Side-chain changes in a minibinder against an Hpt domain

The target is an Hpt domain-containing protein from Micrococcaceae.

Target sequence: MRWVEPDILAELEAELDGPELALGFARDYASLWDQRFSRLAAAVHTEDRPIALDAVISLRIASTMVGGIRLSVLAQALEDAIRRSDFVQGQALLATLAEHGVRTVSELQANYILKKRLTLQ

Starting binder: MTEKEKILERAEKLVEKVLRIAEKQLEEGGEEALGGGIIWATDAMTDVANLVIEVIKEEEEKAKQ

The predicted pose of the binder on its target:
């Protein structure tokens, strides 16, 4: 039961001819998680469909790129609710999305970011 | 090739990946996903530029040693 798929990160490294830019994207994802989630949560609470849809799609794509597949599946469920203007369901999903985000960021930091910085030295 | 040219070549590959991801989201999500996909791609391009600058700065610092 993993939160970050290592094969996705390995594929990103291969496409970029090395780990440096992939590591940069992973670090940026981890450091920006709170900001991205807060923007999404605020838009869901204010029932701002265009802003909420933009935020959740962006978060889902970013999560997929760093291998956060479980998180991106939950983001898709929230996206579907936002498309329906079902902000009651949208708000109900936010707590679980936050929990999944914390676990994904924690695993990305421990199992990829830290390990890559140590082995690249 | 120079170190700057190597970094730019890697950045071009990353840009192509960002654009492919954005295209895939439009194909799967339709016009409603267009705004979100474009906004993501624009933010990602800014991140790409910052990552390239950071790598260049790190290479320059190593050269001072």
């Amino acid at each position: 039961m993993r939160w970050v798929e290592p094969d996705i990160l390995a594929e990103l490294e291969a496409e970029l001819d090395g780990p440096e830019l992939a590591l940069g994207f992973a670090r940026d994802y981890a450091s920006l998680w709170d900001q991205r989630f807060s923007r999404l949560a605020a838009a869901v609470h204010t029932e701002d469909r265009p802003i909420a849809l933009d935020a959740v799609i962006s978060l889902r794509i970013a999560s997929t790129m760093v291998g956060g597949i479980r998180l991106s599946v939950l983001a898709q469920a929230l996206e579907d609710a936002i498309r329906r203007s079902d902000f009651v369901q949208g708000q109900a999903l936010l707590a679980t999305l936050a929990e999944h985000g914390v676990r994904t960021v924690s695993e990305l930091q421990a199992n990829y970011i830290l390990k890559k910085r140590l082995t690249l030295q | 090739m120079t170190e700057k040219e190597k970094i730019l070549e890697r950045a071009e590959k990353l840009v192509e990946k960002v654009l492919r991801i954005a295209e895939k989201q439009l194909e799967e999500g339709g016009e409603e996903a267009l705004g979100g996909g474009i906004i993501w791609a624009t933010d990602a391009m800014t991140d790409v530029a910052n990552l390239v600058i950071e790598v260049i700065k790190e290479e320059e610092e190593k050269a001072k040693q």

All structures and shifts in binding described here come from computation, with no laboratory measurement.

Step 1. Binder W40, on helix 2, rests against target S58, I61 and M65. What does W40H do?

Prediction: The variant underperforms in silico, so the starting binder remains the parent sequence, the best design so far and the base for the next step. No reliable bound structure emerges. Histidine is smaller and more polar, and probably covers the nonpolar target I61 and M65 poorly.

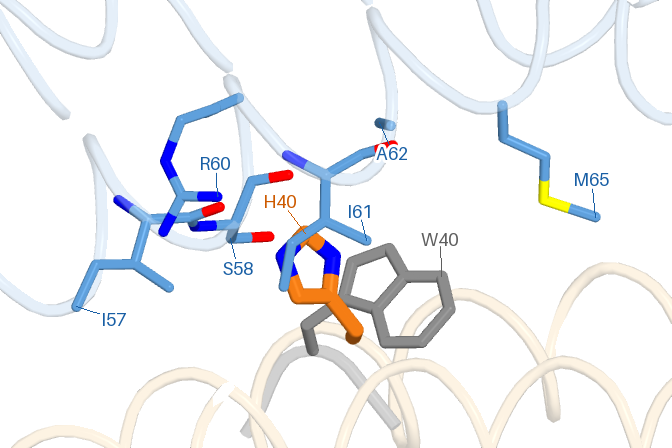
W40H, overlaid on the parent pose near target S58, I61 and M65, with the old side chain gray, the new one orange and target residues blue. Dashes in these pictures mark polar contacts in a single prediction; the discussion ignores those that don't recur across predictions.

Step 2. Binder A11 grazes target L21. Binder K17 lies against target L12 and M65 and forms a salt bridge with E15, while binder E32 pairs with target R49 and R83. How do A11R, K17H and E32F fare together?

Prediction: Computed affinity is lower, and the parent sequence stays. The binder cannot be placed with confidence. Removing two salt-bridging side chains is a plausible cause, though the three effects cannot be separated.

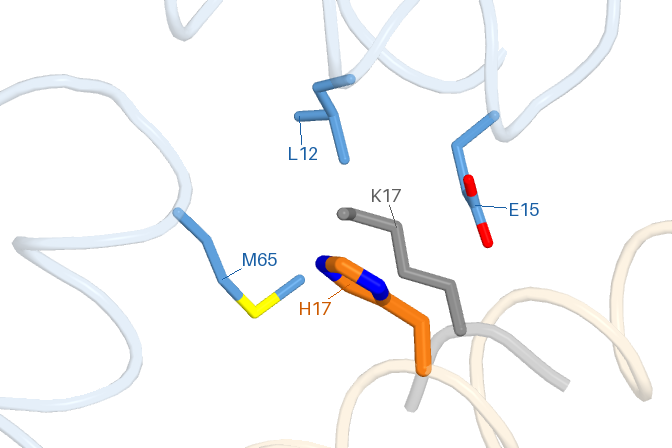
K17H beside target L12, E15 and M65.

Step 3. Binder K17 pairs with target E15, whereas binder V48 has no consistent partner. What follows from K17Y with V48Y?

Prediction: The pair is predicted to be harmful and is dropped. The bound arrangement is uncertain. Tyrosine cannot replace the lysine's charge, and added bulk at either site may also interfere.

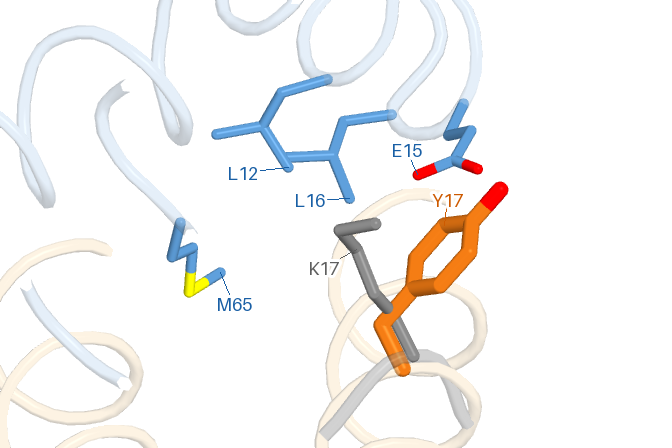
K17Y, overlaid on the parent pose near target L12, E15, L16 and M65.

Step 4. Binder K13 forms a salt bridge with target D17, and binder G36 makes a backbone hydrogen bond to target D54. What happens with K13Y and G36W?

Prediction: This design is predicted to bind more weakly and is set aside. It has no dependable pose. Tryptophan may not fit where glycine brings the backbone close to the target, although losing the lysine could contribute.

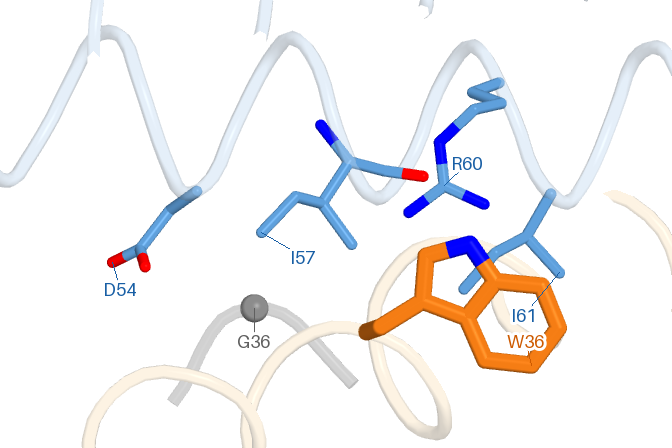
G36W, overlaid on the parent pose near target D54, I57, R60 and I61.

Step 5. Binder R20 forms a salt bridge with target E15. What does reversing its charge with R20E do?

Prediction: The change is predicted to be harmless, but brings no clear gain and is not kept. The new glutamate has no lasting target contact. The bridge seems dispensable, perhaps because binder K17 also pairs with target E15.

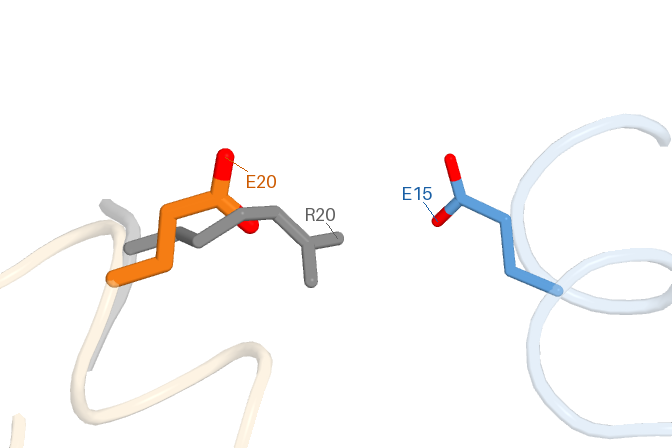
R20E beside target E15.

Step 6. Binder L14 sits against target L16, L21 and F25, binder Q25 hydrogen-bonds to target R60, and binder E32 pairs with target R49 and R83. What comes of L14S, Q25Y and E32I?

Prediction: The combination is predicted to bind worse, leaving the parent sequence in place. No trustworthy pose results. It gives up a nonpolar side chain, an amide and a charge, any of which could matter.

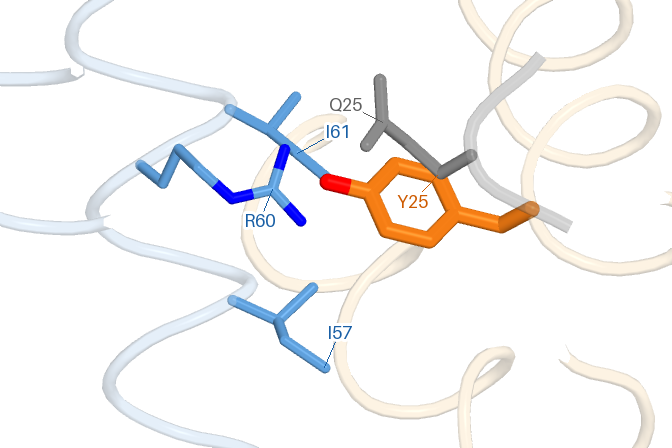
Q25Y, overlaid on the parent pose near target I57, R60 and I61.

Step 7. Binder L14 meets a nonpolar target patch, and binder E32 meets target arginines. How do L14W and E32W fare?

Prediction: They underperform in silico and are discarded. With the pose unresolved, the cause is uncertain: tryptophan may be too large for the patch, or the negative charge may be missed.

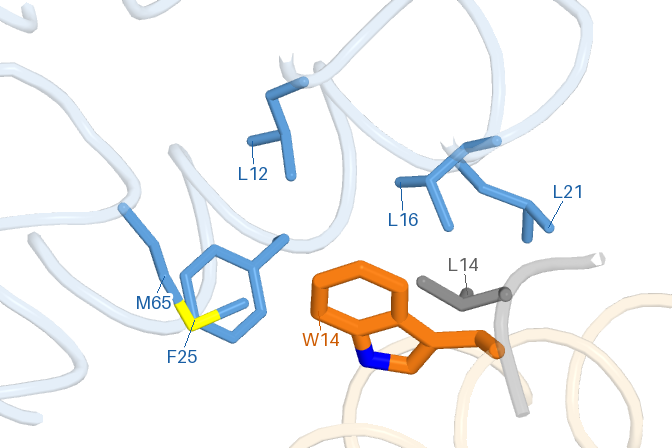
L14W among target L12, L16, L21, F25 and M65.

Step 8. Binder W40 touches target S58, I61 and M65, and binder L51 touches target L21, G24 and F25. What is the effect of W40F with L51V?

Prediction: The variant is predicted to bind far more tightly and becomes the parent sequence. Binder F40 keeps the old partners, adds target F25 and A62, and makes a backbone hydrogen bond to target S58. Binder V51 and I7 now both lie against target E20 and L21, while the bridge from binder K13 to target D17 is lost. The smaller side chains may let the helices settle closer, but neither change can be credited alone.

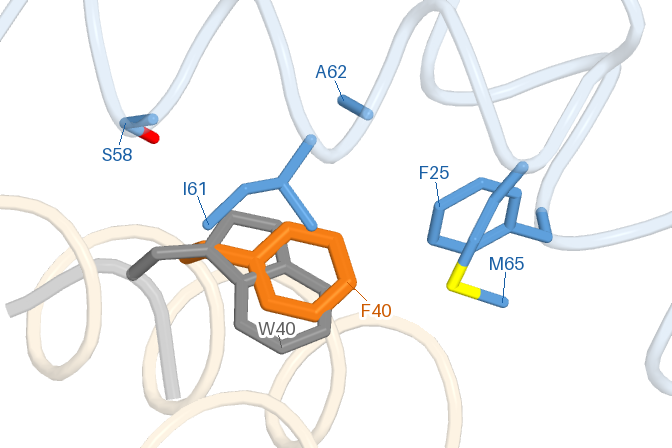
W40F among target F25, S58, I61, A62 and M65.

Step 9. The backbone of binder G36 hydrogen-bonds to target D54, and binder D43 forms a salt bridge with target R36. What do G36H and D43Y do?

Prediction: Modelled affinity is much lower, and neither change is kept. No convincing complex emerges. Crowding at the glycine site and removal of the aspartate's charge are both plausible reasons.

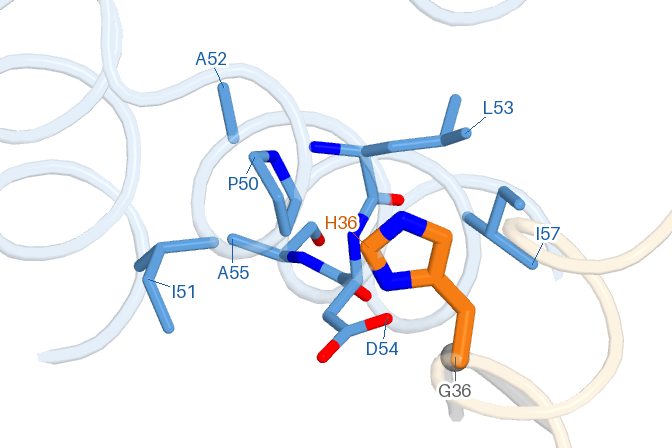
G36H, overlaid on the parent pose near target L53, D54 and I57.

Step 10. Binder I7 contacts target E20 and L21, and binder E54 pairs with target R27. What happens with I7M and E54M?

Prediction: The design is predicted to bind worse, so the parent sequence stands. Binder M7 keeps the same partners, M54 loses the salt bridge, and small contacts shift along binder helix 1. The contacts do not settle which difference matters.

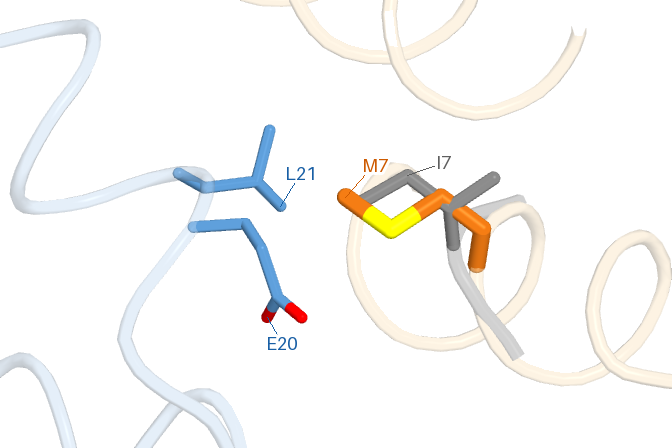
I7M beside target E20 and L21.

Step 11. Binder G37 skims target I57 and I61, and binder F40 nestles among target F25, S58, I61, A62 and M65. How do G37L and F40N fare?

Prediction: Together they are predicted to be very harmful and are dropped. The binder's placement is unreliable. Asparagine probably suits this largely nonpolar surface poorly, and leucine may crowd the helix against the target.

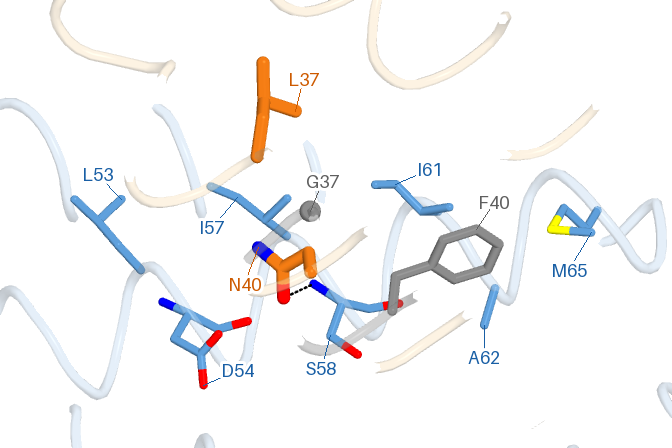
F40N and G37L near target I57, S58, I61, A62 and M65.

Step 12. Binder L14 now touches target L16 and L21. What does L14F do?

Prediction: This variant outperforms the parent sequence in silico and replaces it. Binder F14 also reaches target L12, F25 and M65, and binder K13 regains its bridge to target D17. The ring appears to fill the nonpolar patch more fully than leucine, without tryptophan's bulk.

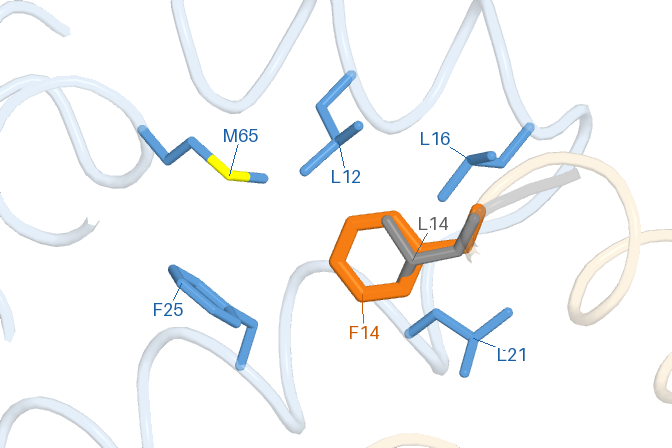
L14F among target L12, L16, L21, F25 and M65.

Step 13. Binder D47 hydrogen-bonds to the backbone of target F25, close to the likewise negative target D28. Binder V48 touches target L21, and binder E54 pairs with target R27. What results from D47S, V48A and E54R?

Prediction: Computed affinity is higher, and all three changes enter the parent sequence. Binder S47 hydrogen-bonds to target D28 and to the backbone of target G24 and F25, and binder A44 now meets target F25. Binder A48 only brushes target L21, and binder R54 faces a like charge in target R27. Trading repulsion for hydrogen bonds at position 47 may outweigh those apparent costs, though no variant tests it alone.

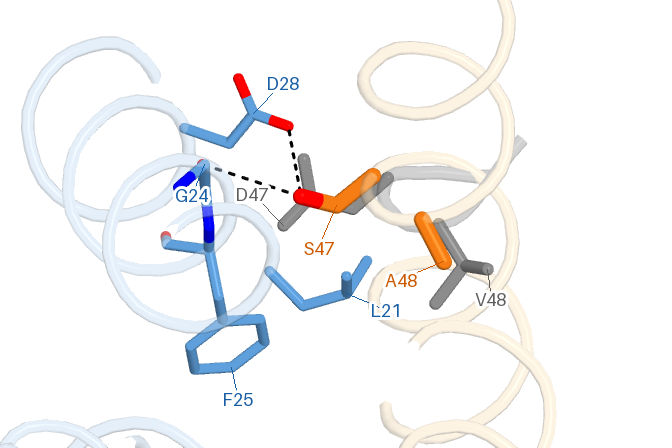
D47S and V48A near target L21, G24, F25 and D28.

Step 14. Binder G36 now makes only glancing contact with target D54, I57 and S58. What does G36N do?

Prediction: The variant is predicted to bind far more weakly and is not kept. The asparagine lies against target I57. Even this modest side chain probably holds the helix away from the target.

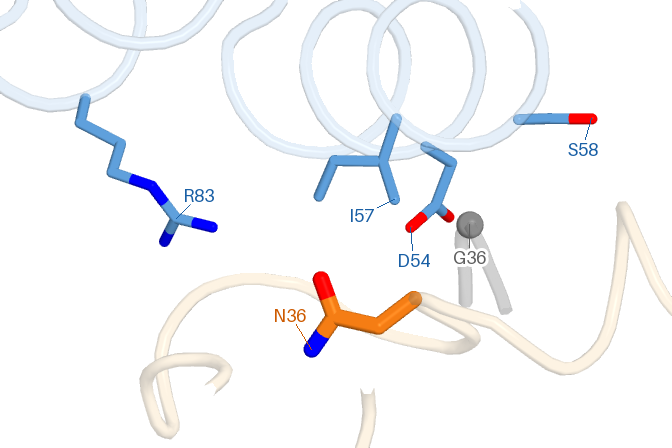
G36N near target D54, I57, S58 and R83.

Step 15. At the same binder glycine, beside target D54, what does G36R do?

Prediction: It underperforms by a wide margin in silico, so glycine stays. The arginine touches target L53 and approaches the positive target R49, with no salt bridge to target D54. Several contacts of binder helix 1 also shift. Repulsion may add to the cost of bulk here.

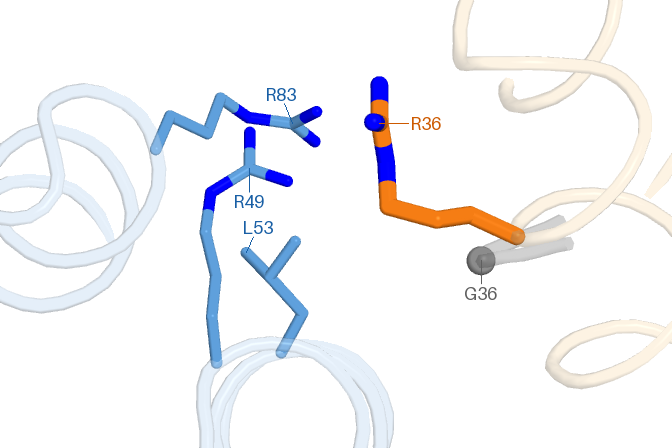
G36R near target R49, L53 and R83, with the parent binder overlaid on the new pose.

Step 16. Binder I21 lightly touches target I61 and M65, binder F40 covers the patch around those same residues, and binder A48 brushes target L21. What follows from I21T, F40S and A48F?

Prediction: The set is predicted to bind much worse and is discarded. No credible pose is found. Losing the ring at position 40 is a likely contributor, though the other changes may share responsibility.

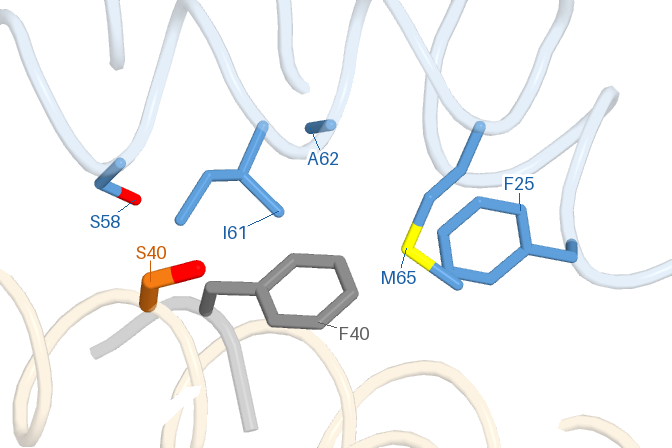
F40S among target F25, S58, I61, A62 and M65.

Step 17. Binder F14 and F40 both contact target F25 and M65, among others, while binder G36 skirts target D54. How do F14L, G36A and F40W fare?

Prediction: Expected affinity is far lower, and the parent sequence is retained. Binder L14 reaches only target L16, and binder W40 only target S58 and I61. Binder A36 touches target D54 and I57, with a backbone hydrogen bond to the former. Thinner packing around target F25 and M65 could explain the result, and the alanine's own effect is unknown.

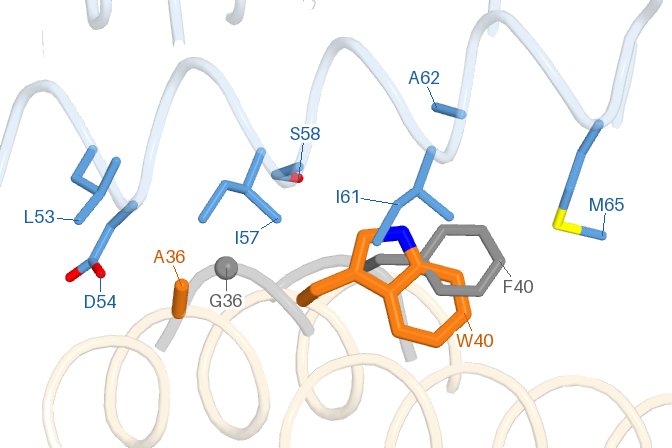
F40W and G36A near target D54, I57, S58, I61 and M65.

The best design comes from step 13. It carries L14F, W40F, D47S, V48A, L51V and E54R, and is predicted to bind far better than the starting binder, with a confidently modelled interface.

Final binder: MTEKEKILERAEKFVEKVLRIAEKQLEEGGEEALGGGIIFATDAMTSAANVVIRVIKEEEEKAKQ

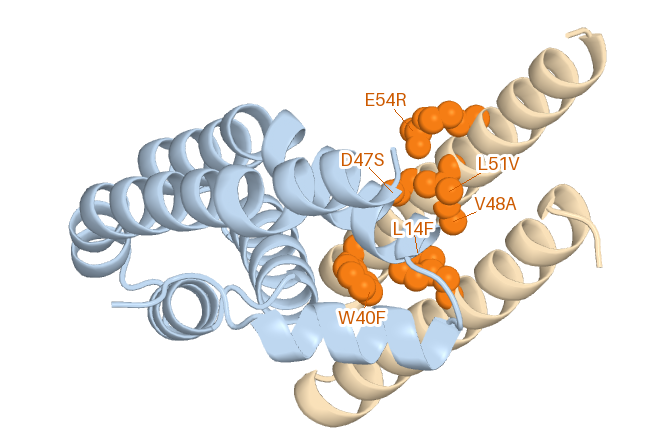
The final complex, with the target pale blue, the binder pale orange and side chains that differ from the start as orange spheres.

The predictions favor phenylalanine at binder positions 14 and 40, covering the nonpolar surface formed by target L16, L21, F25, I61, A62 and M65. They favor glycine at binder position 36 and, on evidence from combined changes only, a small neutral hydrogen-bonding residue at 47 and a compact nonpolar one at 51. Around this core, the best model pairs binder R10, K13 and K17 with target E20, D17 and E15, binder E32 with target R49 and R83, and binder D43 with target R36.

The predictions disfavor added bulk at binder position 36 and polar residues at 40. Less certainly, since other changes accompany them, they disfavor tryptophan at 14 or 40 and removing the binder's charges at 17, 32 or 43.